Designing a nanobody against a fungal Cyanovirin-N domain

A glutamate sits on a helix of the Cyanovirin-N domain-containing protein from Trametes cubensis, offering a negative charge beside a stretch of small and greasy side chains. It belongs to the mostly helical site our nanobody faces. All structures and binding outcomes here are computed predictions, with no experiment behind them.

The target: MALVISLRVTASPGNAATCYHASKCSYCETVLSMGSASQWFCGNGYWQRSASFPWGYGHITLDGSFNAELDCVTAFTAIIEQCYGNQDGGINTYSDNGHNARLDVNFCNCE

The starting nanobody: DVQLQASGGGSVQAGGSLRLSCVASQNIDSFVFMGWYRQVPGSQRERVALILGGYLIYAGSVEGRFTISRDNAKNSIYLQMNNLKPEDSAVYYCRALGEKSYWGQGTQVTVSS

This is the structural model for those sequences.
């Protein structure tokens, strides 16, 4: 017996990020650098499995996987869209068709 | 200082089409992304469509009906809106994200049944 769940009714994938609550650090990537990071990370297929990479002052950490490259870009872009300029990074959680992902993007090096 | 000039709104019957335009006062290659948002009174602005590099991102409610595009030579983005529904009625805003977020003035879209 299959349980039919409509994701269109209950969720808007990639719509909301949870921004860090930490204040700005002195050593942060530019917004244009972070835009390039999203294209580099997702465009090179790193959305397919857990990964962790430095990116200049920042850091990209994925736990899990996305269903498609565009879902990776959407989630990464939402973090930039919602968090850059006010917070030093953010997290986007994703669940679609058996794929679960937690994408953590830090724009800055506070350490 | 970046200026964004949005245009192309209007009134249309359900099933009709409109094309929105947004012209930036500087080269749009300098932005991380540009896109369209919409807002009905009493609600938050919602993302409709974004263009980031070579990627096009749409809200699920408009996918297949709306198309975002850009023309770098004219420093412009467009939103082609087909098969319009009353639920698409809103004020539409264009946005560019550079060193900060820039917003155009809204343009009203009204879809009657």

Numbering runs sequentially along each chain, without an antibody scheme. The glutamate is the target's E81, initially met by the binder's F33, Y37, R47 and R95. Each round mutates the best design so far, the template, and is compared with it.

Round 1 makes L97->F in CDR3, and predicted binding improves. Leucine rests against the target's V31, while phenylalanine also reaches I80 and E81. The broader ring probably covers more surface, offsetting some packing lost by the binder's Y37 and I57. F97 joins the template.

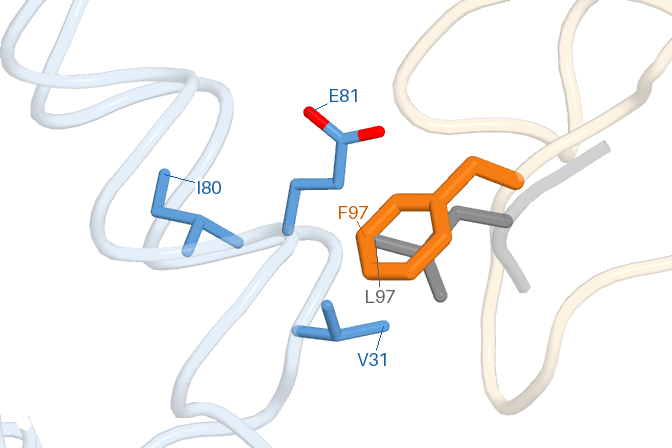
L97->F beside V31, I80 and E81, with the old side chain gray, the new one orange and target residues blue. In every panel, a dashed line is a polar contact in that particular model; the discussion ignores those that don't recur across predictions.

Round 2 pairs V32->A in CDR1 with L52->I in CDR2, and modelled binding goes up. Alanine keeps valine's contacts with the target's V31 and L32, and isoleucine adds G35 to leucine's Q39 and T77. The binder's F33 trades T77 for I80, which F97 releases. Both mutations are kept, though neither can be credited alone.

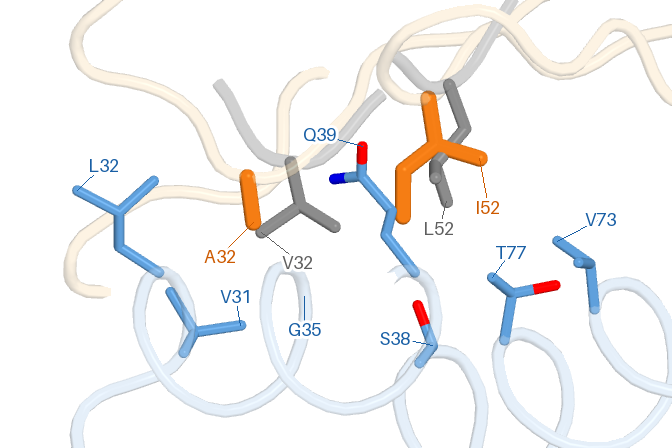
V32->A and L52->I near target V31, L32, G35, Q39 and T77.

Round 3 introduces G54->K in CDR2, and the predicted verdict is improvement. Glycine has no lasting contact, whereas lysine grazes the target's Q39 and E69, and the binder's I57 regains T77. A positive charge near E69 may help, although no salt bridge appears. K54 is carried forward.

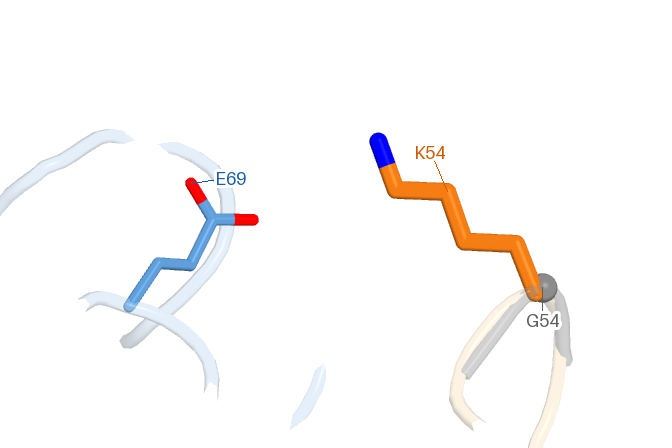
G54->K beside target E69.

Round 4 combines L50->N and Y55->G in CDR2, and the variant is expected to bind far worse. The binder's L50 has no stable contact, but Y55 lies against the target's Q39, E69, L70 and V73 and hydrogen-bonds to E69. The variant cannot be placed reliably. Losing the ring is the likely cause, though asparagine may contribute.

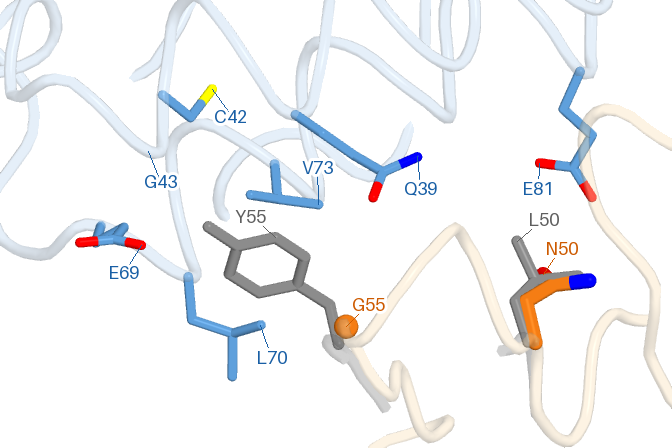
L50->N and Y55->G laid onto the earlier pose, near target Q39, E69, L70, V73 and E81.

Round 5 tries Y55->P alone, which makes the binder far less sticky in the prediction. Again no trustworthy pose emerges. Proline has neither tyrosine's reach nor its hydroxyl, and it constrains the backbone, any of which could matter. The template keeps Y55.

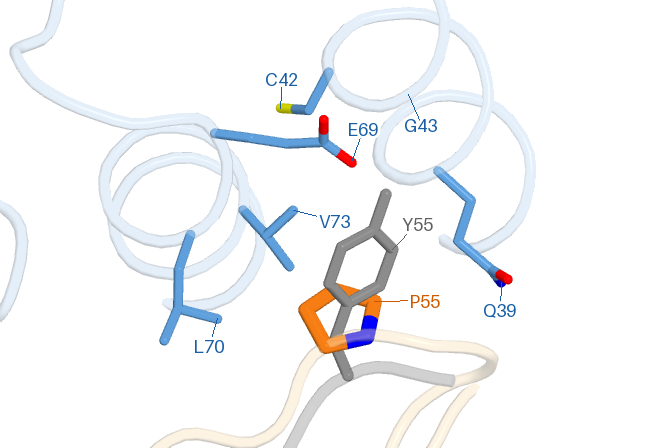
Y55->P laid onto the earlier pose, near target Q39, E69, L70 and V73.

Round 6 makes Y55->F, and predicted binding deteriorates. The ring still meets the same target residues, but the hydrogen bond to E69 disappears. Set beside the steeper fall with proline, this suggests that the ring does much of the work and the hydroxyl adds to it.

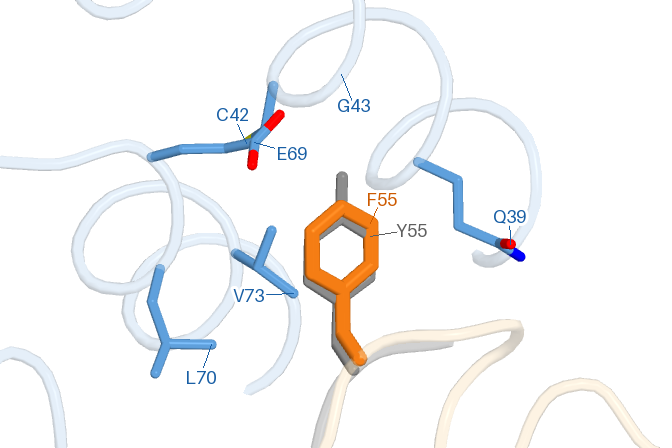
Y55->F among target Q39, E69, L70 and V73.

Round 7 tests L56->I in CDR2, and computed binding goes down. Either side chain only brushes the target's L70, yet the binder's I52 loses G35 and I57 loses T77. Isoleucine branches close to the backbone, so it may shift these neighbors by changing the local shape.

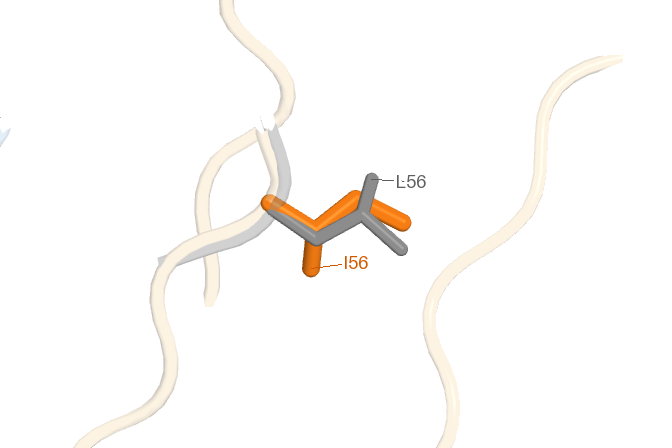
L56->I, with no target residue close enough to draw.

Round 8 introduces F33->Y in CDR1, and the forecast for binding is severe impairment. Phenylalanine sits firmly against the target's I80 and E81, while tyrosine only skims them. The added hydroxyl may be too bulky or too polar for this spot.

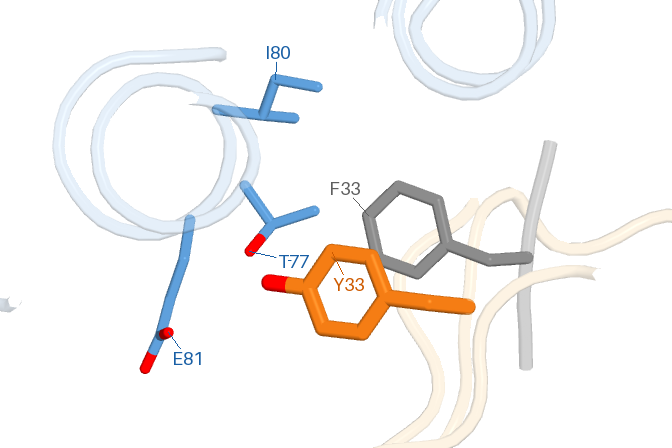
F33->Y beside target T77, I80 and E81.

Round 9 makes I52->M, and the variant is predicted to bind worse. Methionine retains the target's G35, Q39 and T77, but the binder's Y55 loses L70. The longer, more flexible chain perhaps supports the loop less well.

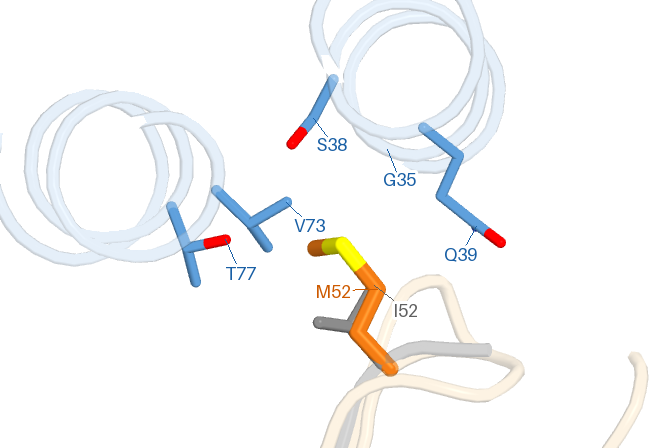
I52->M near target G35, Q39 and T77.

Round 10 tries L50->W, which leaves the modelled binder about as sticky as before. Tryptophan reaches the target's T77, A78 and E81, where leucine has no steady hold. Meanwhile the binder's R47 loses its salt bridge to E81 as R95 gains one, and I52 and I57 shed some packing. Gains and losses seem to cancel, and the template keeps L50.

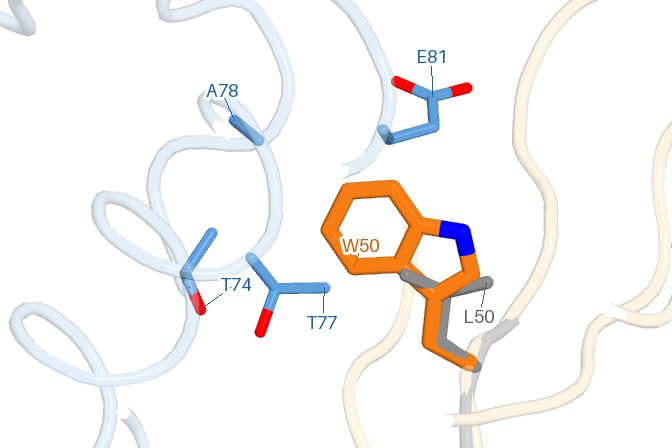
L50->W near target T77, A78 and E81, with the old binder laid onto the new pose.

Round 11 makes I57->L in CDR2, and predicted binding weakens. Isoleucine spans the target's V73, T74 and T77. Leucine keeps V73 and picks up L70 but leaves both threonines. The two are equally large and similarly greasy, so shape probably makes the difference.

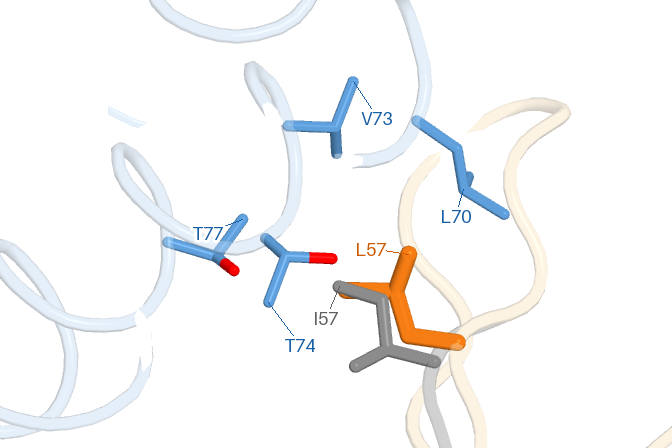
I57->L beside target L70, V73, T74 and T77.

Round 12 tests G53->V in CDR2, and expected binding drops sharply. Valine presses on the target's Q39, which glycine only grazes, but the binder's I52 loses G35 and Q39, and Y55 no longer packs against E69. The loop may need glycine's small size or backbone freedom to seat them.

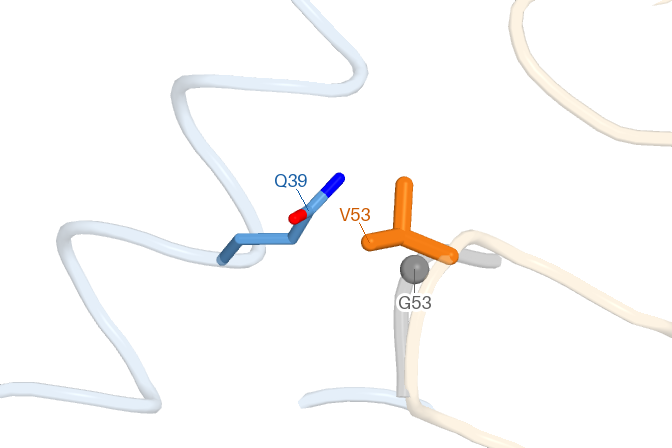
G53->V beside target Q39.

Round 13 introduces I57->Q, and the computed verdict is a large impairment. Of isoleucine's target partners, glutamine holds only T74, and the binder's I52 slips from G35 and Q39 toward V73. A flexible polar chain seems an even poorer match for this surface than leucine.

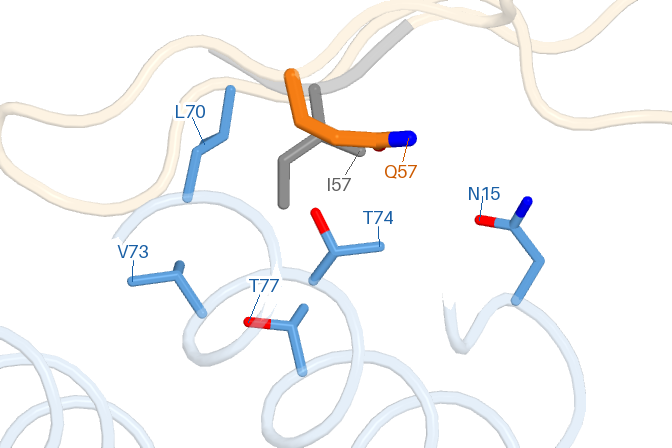
I57->Q near target L70, V73, T74 and T77.

Round 14 makes L56->P, and the variant is predicted to bind better. Like leucine, proline just brushes the target's L70. Elsewhere, the binder's F33 regains T77, Y37 meets L7, and R45 forms a backbone-to-backbone hydrogen bond with the target's R8. Proline may stiffen CDR2 in a useful shape, though its own contact cannot explain these distant gains. P56 enters the template.

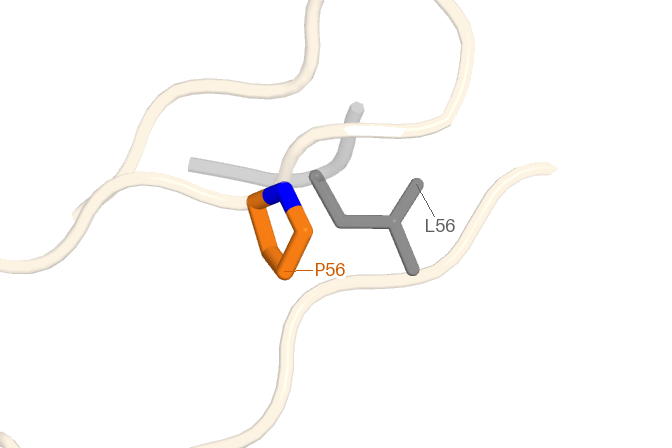
L56->P, with no target residue close enough to draw.

Round 15 tries A32->L, which leaves the binder much less sticky in the model. Alanine nestles against the target's V31 and L32, while leucine moves to G35 and I80. The binder's F33 loses I80, and I52 loses G35 and Q39. Despite new contacts elsewhere, the larger side chain appears to crowd out its neighbors.

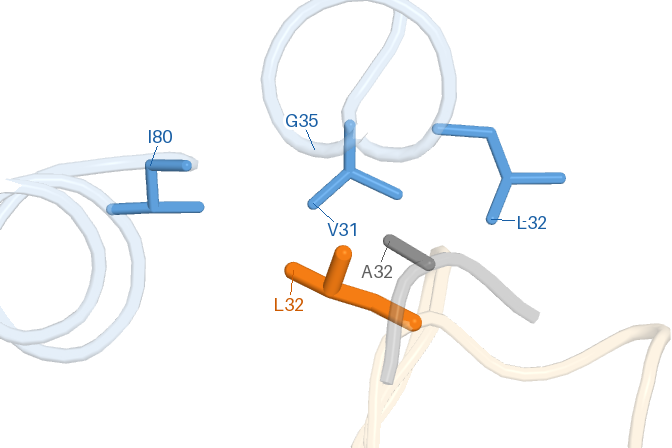
A32->L among target V31, L32, G35 and I80.

Round 16 makes F33->H, and predicted binding deteriorates badly. The template's phenylalanine lies across the target's T77, I80 and E81, but the histidine variant finds no dependable pose. A smaller, more polar ring is apparently no substitute.

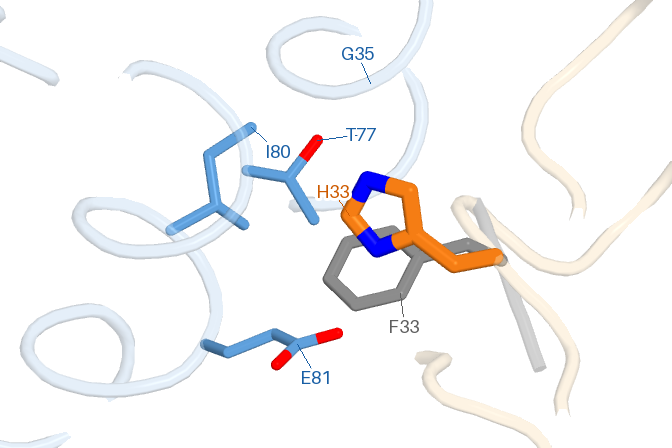
F33->H near target G35, T77, I80 and E81.

Round 17 pairs F33->Y with L50->P, and computed binding falls steeply. The binder's L50 now lightly touches the target's T77 and E81, beside F33, but the double mutant cannot be positioned with confidence. Tyrosine alone was already very costly in an earlier template, so proline's share is unknown.

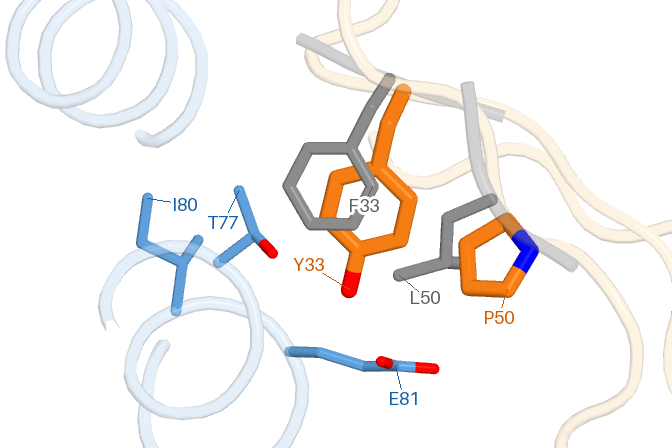
F33->Y and L50->P near target T77, I80 and E81.

Round 18 introduces F33->Q, and the prediction for binding is major impairment. Phenylalanine's contacts with the target's T77, I80 and E81 give way to an uncertain pose. Every replacement tried here is more polar, which suggests a need for a plain hydrophobic ring.

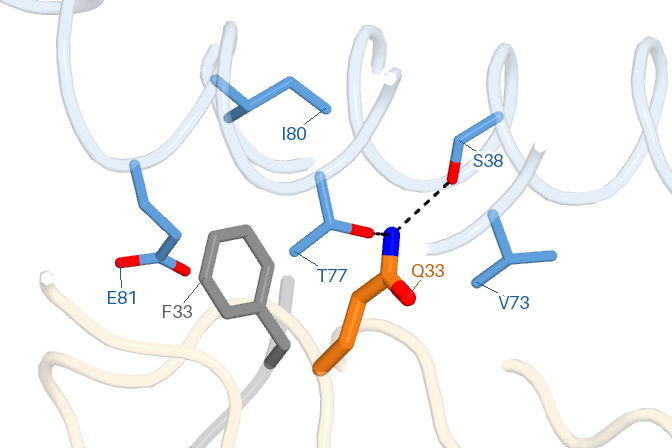
F33->Q near target T77, I80 and E81.

The best design is the template from round 14, carrying V32->A, L52->I, G54->K, L56->P and L97->F. It has a confidently modelled interface and is predicted to bind far better than the start.

The final nanobody: DVQLQASGGGSVQAGGSLRLSCVASQNIDSFAFMGWYRQVPGSQRERVALIIGKYPIYAGSVEGRFTISRDNAKNSIYLQMNNLKPEDSAVYYCRAFGEKSYWGQGTQVTVSS

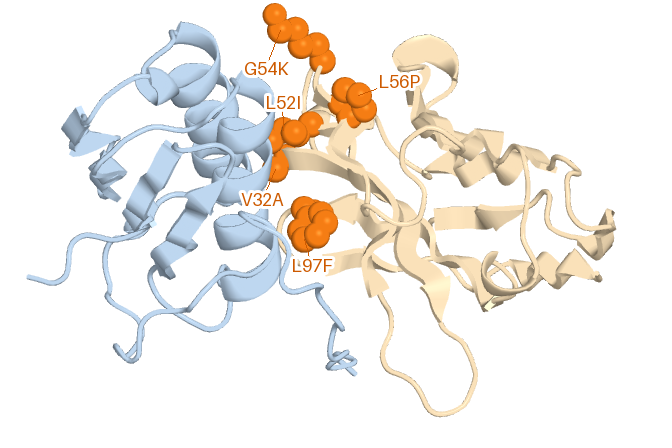
The whole final complex, target pale blue and binder pale orange, with side chains that differ from the start as orange spheres.

Around the target's E81, the predictions favor rings backed by polar partners: phenylalanine at binder positions 33 and 97, with a hydrogen bond from Y37 and a salt bridge from R47. Toward the target's E69, L70 and V73, they favor tyrosine at 55 for both ring and hydroxyl, with lysine nearby at 54. Isoleucine suits 52, facing the target's G35 and Q39, and 57, facing V73, T74 and T77. The binder's framework residues 44 to 46 and W103 extend the interface along the target's I5 to R8, including a salt bridge from binder E46 to R8, though these positions go untested.

The predictions also favor a small residue at binder position 32, glycine at 53 and proline at 56. They argue against polar replacements at 33 or 57, removing the ring at 55, and added bulk at 32 or 53, where a new contact comes at the expense of the neighbors' fit.